Substitutions in a minibinder against a DUF4625 domain-containing protein

The site on this DUF4625 domain-containing protein posed a problem of mixed chemistry. Strands carrying aspartate, histidines and methionine lay beside a loop with greasy side chains and exposed backbone, so a helical binder had to cover nonpolar surface while satisfying the polar groups around it. All structures and binding outcomes here were estimated by computation, and none was measured.

Target sequence: MKITLKYVFFLSLLAIITSCSSDDSNDKDEEKPTISINYTQGFPQPCTLLKKGETYNFRAQVTDNKALASYSLDMHHNFDHHTHDDQEGECNLYPVKQAVNPFIYMENFTVPEGSTSYEINVSLTIPDDIDTGDYHCAYSVTDKTGWQSRTSIDIKIVD

Starting binder, 94 residues: DEDYEEYEEFFKELFEKFGGLGDIKEEIIEEFFKEFREKGLSNEFRQELIRKFAKKYKDDKELAKEVSYFLIDFLREFRNAENGENYRDYFRRR

Here is the predicted structure of the unmutated complex.
Amino acid sequence: MKITLKYVFFLSLLAIITSCSSDDSNDKDEEKPTISINYTQGFPQPCTLLKKGETYNFRAQVTDNKALASYSLDMHHNFDHHTHDDQEGECNLYPVKQAVNPFIYMENFTVPEGSTSYEINVSLTIPDDIDTGDYHCAYSVTDKTGWQSRTSIDIKIVD
Amino acid sequence: DEDYEEYEEFFKELFEKFGGLGDIKEEIIEEFFKEFREKGLSNEFRQELIRKFAKKYKDDKELAKEVSYFLIDFLREFRNAENGENYRDYFRRR
Repeated sequence: MKITLKYVFFLSLLAIITSCSSDDSNDKDEEKPTISINYTQGFPQPCTLLKKGETYNFRAQVTDNKALASYSLDMHHNFDHHTHDDQEGECNLYPVKQAVNPFIYMENFTVPEGSTSYEINVSLTIPDDIDTGDYHCAYSVTDKTGWQSRTSIDIKIVD
Repeated sequence: DEDYEEYEEFFKELFEKFGGLGDIKEEIIEEFFKEFREKGLSNEFRQELIRKFAKKYKDDKELAKEVSYFLIDFLREFRNAENGENYRDYFRRR
């Protein structure tokens, strides 16, 4: 009994240590997938100006140690300069203004089964009849075990 | 009323975050489901809804701001719930 209980505790400790040890450099990778726009075609970069009526390719690299399940692209206004904890970079913000016809975009997509790496590539046309100003753009990615990562990128929509 | 109470329970954390809106949350949710049952969820519908409530509360900047944040978070949480087994089954039965 005492030896068995000691082994159960030691095995539990080994599992934790092995998980922590194997996770020192990739702990967040096993728990959460990764998102990066830090490459030549990564888009949008912080403070990018998007023109009304123009079409853009939104691109990000996502990875997971085990398997990816889905991703999303979200965009909404930030005219009162709301701050998100996971923002990328800093932008000079436009004066605060009240929304009249703000743009909102929310789409969800699946990743091919078994993928541990995927490049998001979403074509999006900016409507002509929406408010210009400061916007939050966000990628979100979910792995097969339900862990999620999200990153927000401040952008501007202009005429 | 009873439909609103079920949605309030399902989105408890979101509704607690926006406690200051009071009955306005019920109005928004009722309008959303009224249109959602006919149109489904699309970016055009999200855009119409955001614009509608921005116009409705245009004369009260702080209220319009809170309504906009609630609506954005609700639309995001609803999309996430629709993709999740637990939330999707709940709303599909309604």

In the starting model, binder helix 4 ran along the target from Asn101 to Glu107. Helix 5 faced the target's Asp74, His76, His77, Asp80 and His82, and also reached Met106 and Asn108. Every substitution below was in the binder, and each variant was built on the best design so far.

The first variant combined Glu26Lys and Arg46Lys. Glu26, in helix 3, had no lasting contact with the target, while Arg46, in helix 4, lay against the target's Met106 and hydrogen bonded to its backbone. If both were made, binding was predicted to be comparable, so the starting design was retained. The pose moved, but Lys46 kept both interactions and Lys26 found no partner. Lysine, also long and positively charged, could apparently do the arginine's job.

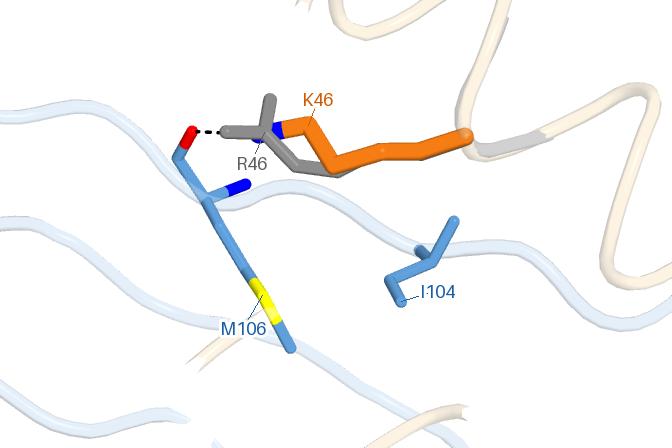
Arg46Lys near target Ile104 and Met106, with the old binder overlaid on the new pose, the old side chain gray, the new one orange and target residues blue. Only one of the repeated predictions is pictured each time, with dashes for its possible hydrogen bonds; a bond that most other predictions lack is treated as absent in the text.

Next came Ala54Phe and Ser68Asn. Ala54, in helix 4, grazed the target's Ala99 and Val100, and Ser68, in helix 5, hydrogen bonded to its His77. With this pair, predicted affinity fell sharply, and the variant was dropped. No reliable pose emerged. A phenyl ring may have been too large for the space beside the target loop, though this variant could not separate the two changes.

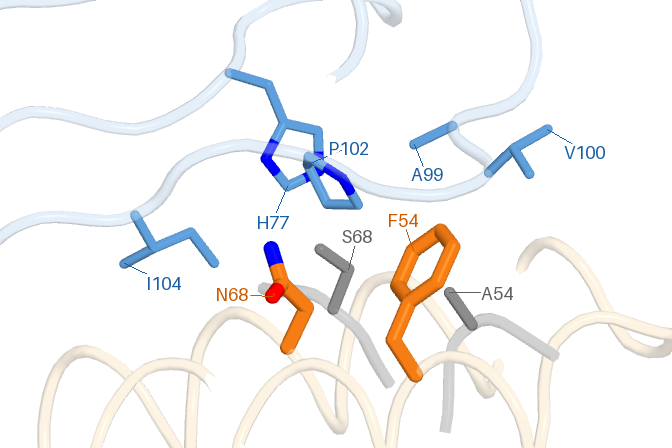
Ala54Phe and Ser68Asn with target His77, Ala99, Val100, Pro102 and Ile104.

Arg76Ala and Asn83Asp both lay in helix 5. Arg76 formed a salt bridge with the target's Asp74 and rested on Met106, though close to the like charge of Arg150; Asn83 only brushed Asn108. The binder carrying both was predicted to underperform the starting design by a wide margin and was set aside. It could not be placed with confidence. Alanine offered neither charge nor reach, and Asp83 added an acid on a helix facing target aspartates, so either could have contributed.

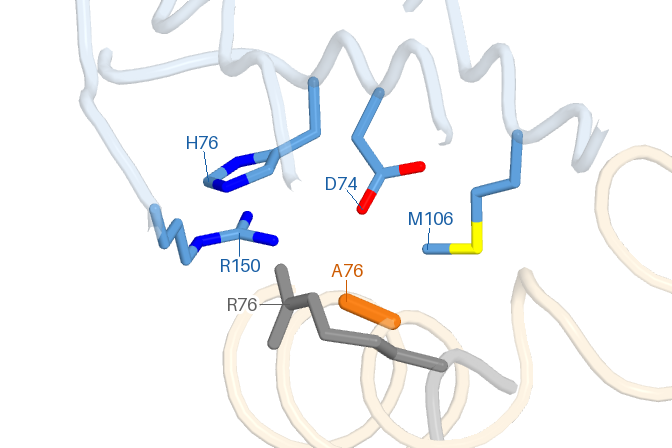
Arg76Ala, overlaid on the earlier pose, with target Asp74, His76, Met106 and Arg150.

Ser68Asn was then paired with Tyr87Phe. Ser68 held its hydrogen bond to the target's His77, and Tyr87, in helix 6, had no persistent contact. Once these were in place, the binder was expected to bind about as before, and the starting design stayed. In a shifted pose, Asn68 only skimmed the target's His77 and Ala99, and Phe87 remained out of contact. Since asparagine was tolerated here, Phe54 became the likelier cause of the earlier loss.

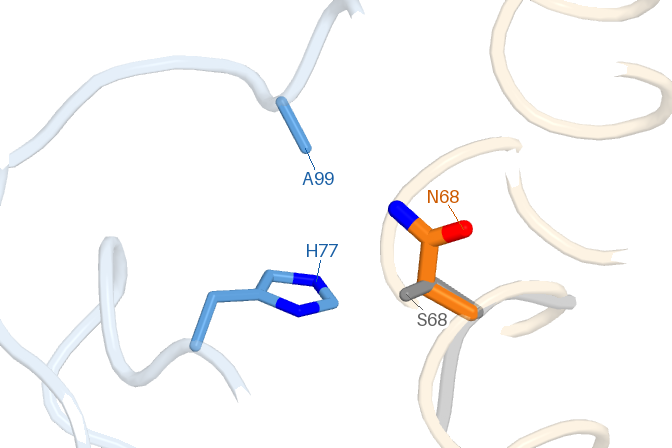
Ser68Asn with target His77 and Ala99, the old binder overlaid on the new pose.

The next variant carried Gln47Arg, Ala64His and Arg79Trp. Gln47, in helix 4, hydrogen bonded to the target's Asn101 and the backbone of Pro102 and Ile104, and packed on Ile104. In helix 5, Ala64 lightly touched the target's Gln98, while Arg79 bridged to Asp74 and leaned on Asn108. Predicted binding under these substitutions was severely impaired, and none was kept. Arg47 and Trp79 retained the packing but lost the polar bonds. His64 met the target's Gln98 and Ala99, bonding to the latter's backbone. As the binder shifted, its Ile72 reached Ile104, but Ile50 left Pro102, Leu75 left Met106 and Ser68 lost its bond to His77. The new contacts apparently could not replace the lost ones.

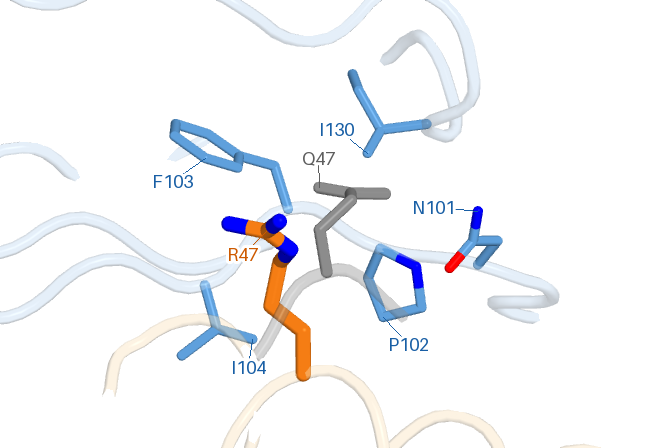
Gln47Arg with target Asn101, Pro102, Phe103, Ile104 and Ile130.

Asn43Leu came with Lys61Ser. Asn43, in helix 4, sat against the target's Tyr105 and hydrogen bonded to Glu107 and the Met106 backbone; Lys61, in helix 5, lay along Gln98. If both were made, binding was likely to be far poorer, so they were discarded. The model gave no dependable pose. Leucine cannot hydrogen bond through its side chain, which may have left the target strand unsatisfied, but shortening Lys61 could also have mattered.

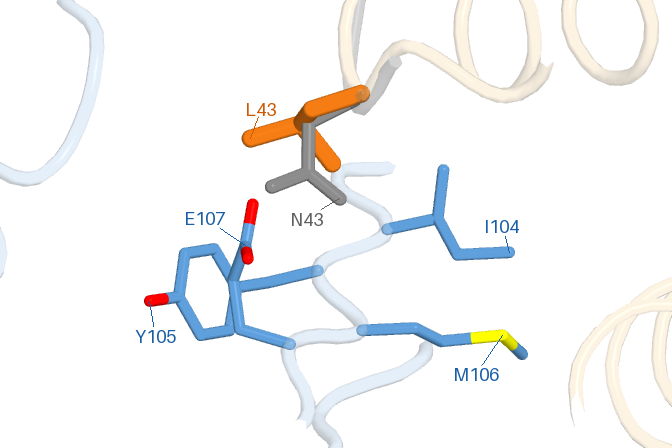
Asn43Leu, overlaid on the earlier pose, with target Ile104, Tyr105, Met106 and Glu107.

Ser68Thr and Arg79His changed the binder's partners for the target's His77 and Asp74, respectively. With them, computed affinity dropped steeply, and the starting design stood. The binding mode was left uncertain. Histidine, shorter and mostly neutral, would be a poor stand-in for a salt-bridging arginine, and threonine's branched side chain is less comfortable in a helix.

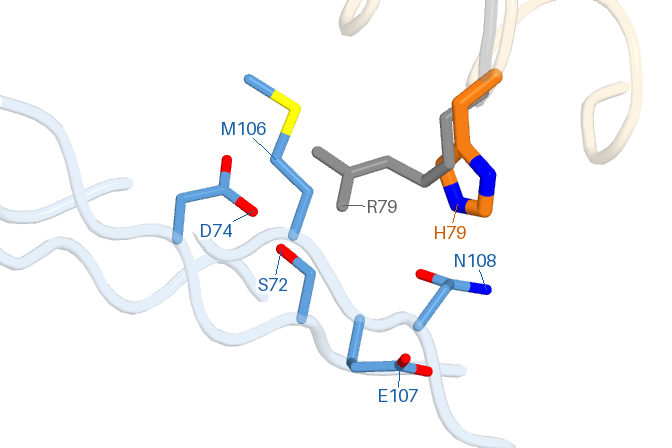
Arg79His, overlaid on the earlier pose, with target Ser72, Asp74, Met106, Glu107 and Asn108.

Gln47Trp and Arg51Asn both faced the target loop, where Gln47 bonded to Asn101 and nearby backbone and Arg51 rested on Asn101. This binder was predicted to fall far short of the best design so far and went no further. It had no convincing pose. Like arginine before it, tryptophan may have been unable to reproduce the bonds of the glutamine amide, though the shorter residue at 51 was also a suspect.

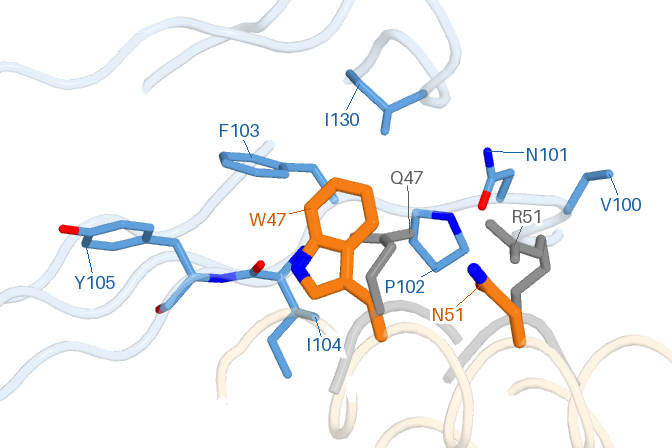
Gln47Trp and Arg51Asn, overlaid on the earlier pose, with target Val100 through Tyr105 and Ile130.

Arg51Ser and Asn83Leu followed, replacing the arginine against the target's Asn101 and the asparagine just touching its Asn108. Once both were introduced, the binder was expected to hold the target much more loosely, and they were left behind. Again no pose was trustworthy. Both replacements of Arg51 were short, suggesting that reach mattered there, although neither was tested alone.

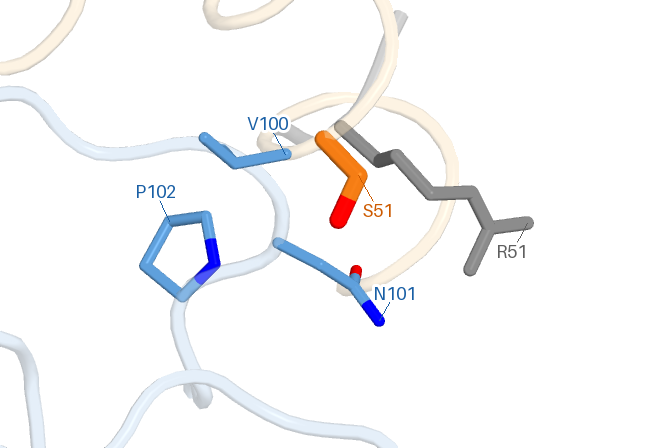
Arg51Ser, overlaid on the earlier pose, with target Val100, Asn101 and Pro102.

Ser68Thr returned with Arg79Leu, again altering the hydrogen bond partner of the target's His77 and the salt bridge partner of its Asp74. Modelled binding under this pair was greatly impaired, leaving the starting design in place. No firm pose was found. Tryptophan, histidine and leucine at 79 all gave up a dependable positive charge, a plausible common cause, but threonine accompanied the last two and could not be cleared.

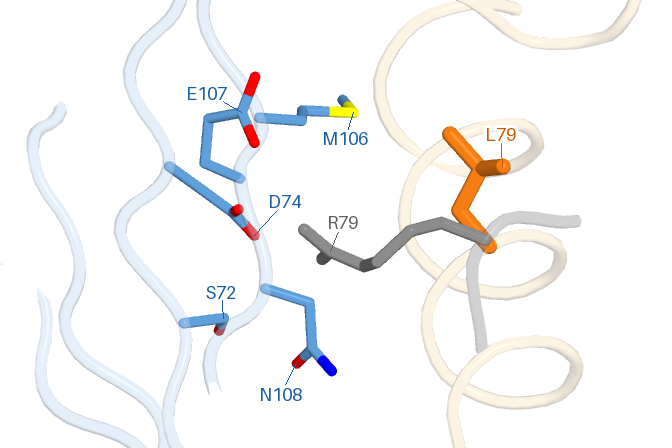
Arg79Leu, overlaid on the earlier pose, with target Ser72, Asp74, Met106, Glu107 and Asn108.

Another variant joined Asn43Gln, Ala54Ser and Ser68Asn. The old residues had respectively engaged the target's Tyr105 to Glu107, grazed Ala99 and Val100, and bonded to His77. If all three were made, binding was likely to be better, and this became the best design so far. The pose shifted. Gln43 stayed on the target's Tyr105 but now bonded to the Ile104 backbone, Ser54 settled on Val100, and Asn68 both bonded to and packed on His77. Elsewhere, binder Arg46 gained a salt bridge to Glu107, Gln47 met Phe103 and Lys55 reached Val100. Modestly larger polar side chains seemed to allow a closer fit, though no single substitution could take the credit.

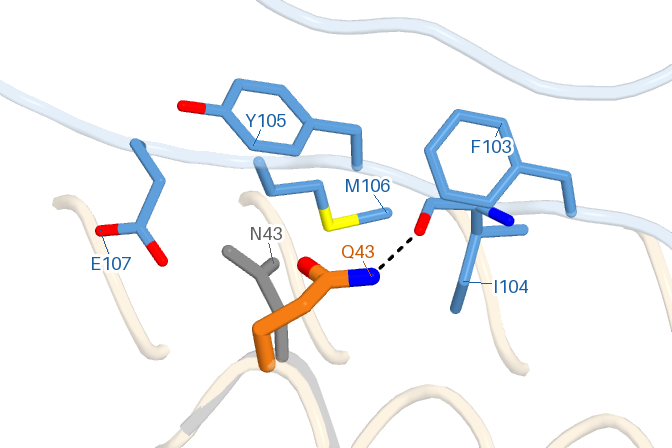
Asn43Gln with target Phe103 through Glu107, the old binder overlaid on the new pose.

Phe18Tyr and Ala64Gly were made on that new background. Phe18, in a binder loop, had no stable target contact, and Ala64 just reached the target's Gln98. With these two, predicted affinity rose, and both were carried forward. The pose moved, yet Tyr18 still had no partner and Gly64 remained only marginally in touch with Gln98. The contacts did not explain the gain.

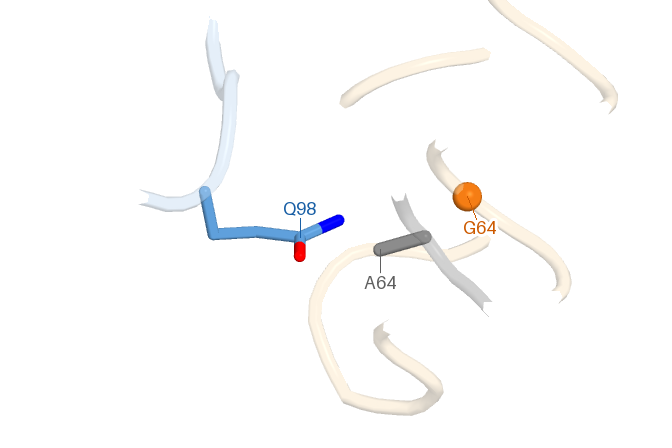
Ala64Gly beside target Gln98.

Phe53Tyr and Tyr87Phe added a hydroxyl in helix 4 and removed one in helix 6, at residues without sustained target contact. The resulting binder was predicted to roughly match the best design so far, which was retained. Although the pose shifted, neither new ring engaged the target, consistent with the small difference.

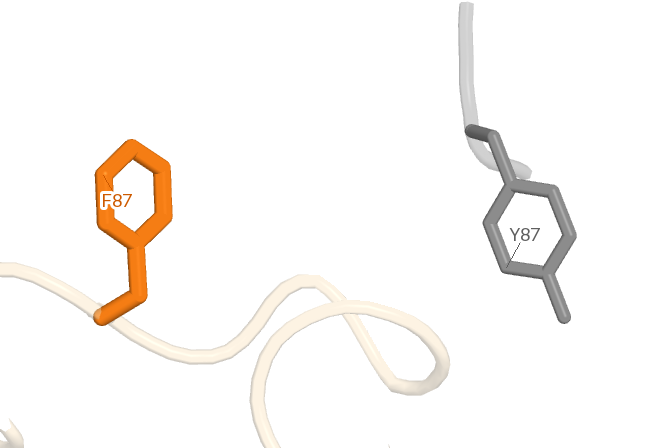
Tyr87Phe, with the old binder overlaid on the new pose and no target residue near enough to draw.

Phe33Met, Gln43Tyr and Arg46Phe were tried together. Phe33, in helix 3, rested on the target's Leu5. Gln43 and Arg46 bonded to the backbone of its Ile104 and Met106 and packed on Tyr105 and Met106, with Arg46 also bridging to Glu107. Once these were replaced, the binder was expected to bind far more weakly, and the variant was rejected. No credible pose remained. Bulky rings probably suited this backbone less well than flexible hydrogen bond donors, though Met33 might have shared the blame.

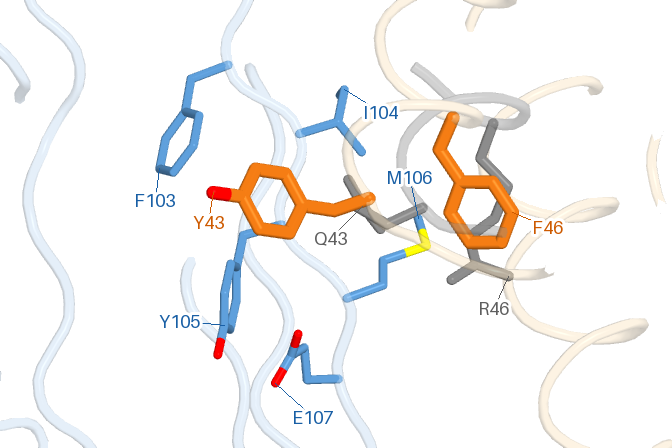
Gln43Tyr and Arg46Phe with target Phe103 through Glu107.

Ser54Ala and Glu77Asp restored the original residue at 54 and shortened an acid in helix 5. Ser54 had lain against the target's Val100, while binder Glu77 had no regular contact. Predicted binding under the pair was heavily impaired, and neither was kept. In the shifted pose Ala54 lay on the target's Pro102, and Asp77 still had no partner. Binder Arg51 gained a hydrogen bond to Asn101 and Arg79 met Asn108, but Lys55 left Val100 and Ile72 left Met106. Serine may have helped position the binder, or aspartate, a poorer helix former, may have disturbed helix 5.

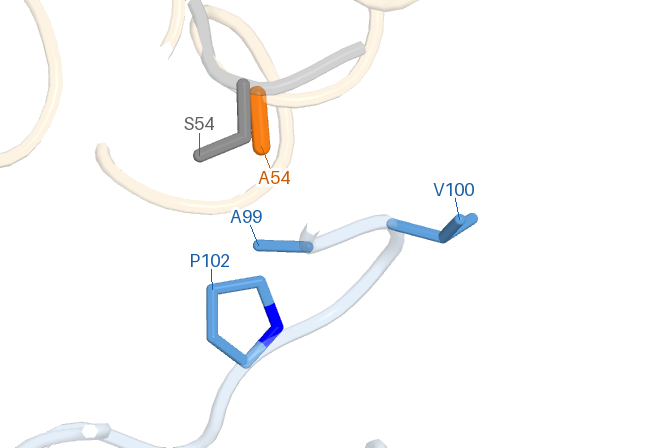
Ser54Ala with target Ala99, Val100 and Pro102.

The best design overall carried Phe18Tyr, Asn43Gln, Ala54Ser, Ala64Gly and Ser68Asn. It was predicted to bind far better than the start, with a confidently modelled interface.

Final binder sequence: DEDYEEYEEFFKELFEKYGGLGDIKEEIIEEFFKEFREKGLSQEFRQELIRKFSKKYKDDKELGKEVNYFLIDFLREFRNAENGENYRDYFRRR

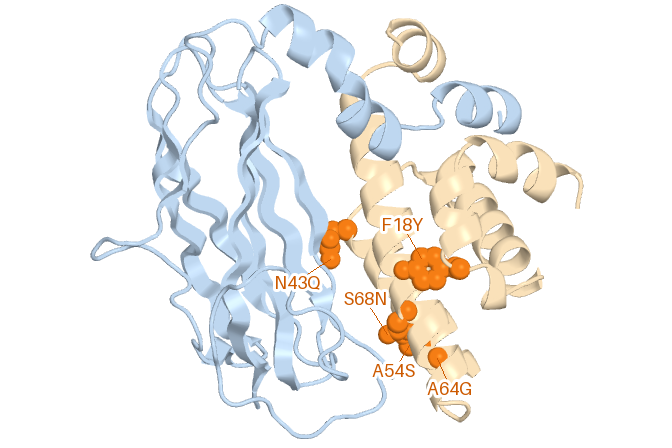
The final complex, with the target pale blue, the binder pale orange and side chains that differ from the start as orange spheres.

Taken together, the predictions favored flexible hydrogen bond donors on helix 4: Gln43, Arg46 and Gln47 against the target backbone from Pro102 to Met106, with Arg46 also pairing with Glu107. Lysine was tolerated at 46 in the starting design. A long Arg51 on the target's Asn101 and a small Ser54 beside Lys55 on Val100 completed that face. On helix 5, they favored Asn68 at the target's His77 and a positive Arg79 at Asp74, with Tyr69 bonding to Asp80 and Arg76 covering Met106. Nonpolar packing came from binder Ile50 on Pro102 and Ile104, and from Ile72 and Leu75 on Met106, though these positions were never varied. The changes to avoid, inferred from combined substitutions, were aromatic rings at 43, 46, 47 or 54, leucine at 43, arginine at 47, short side chains at 51 or 76, threonine at 68 and loss of the charge at 79.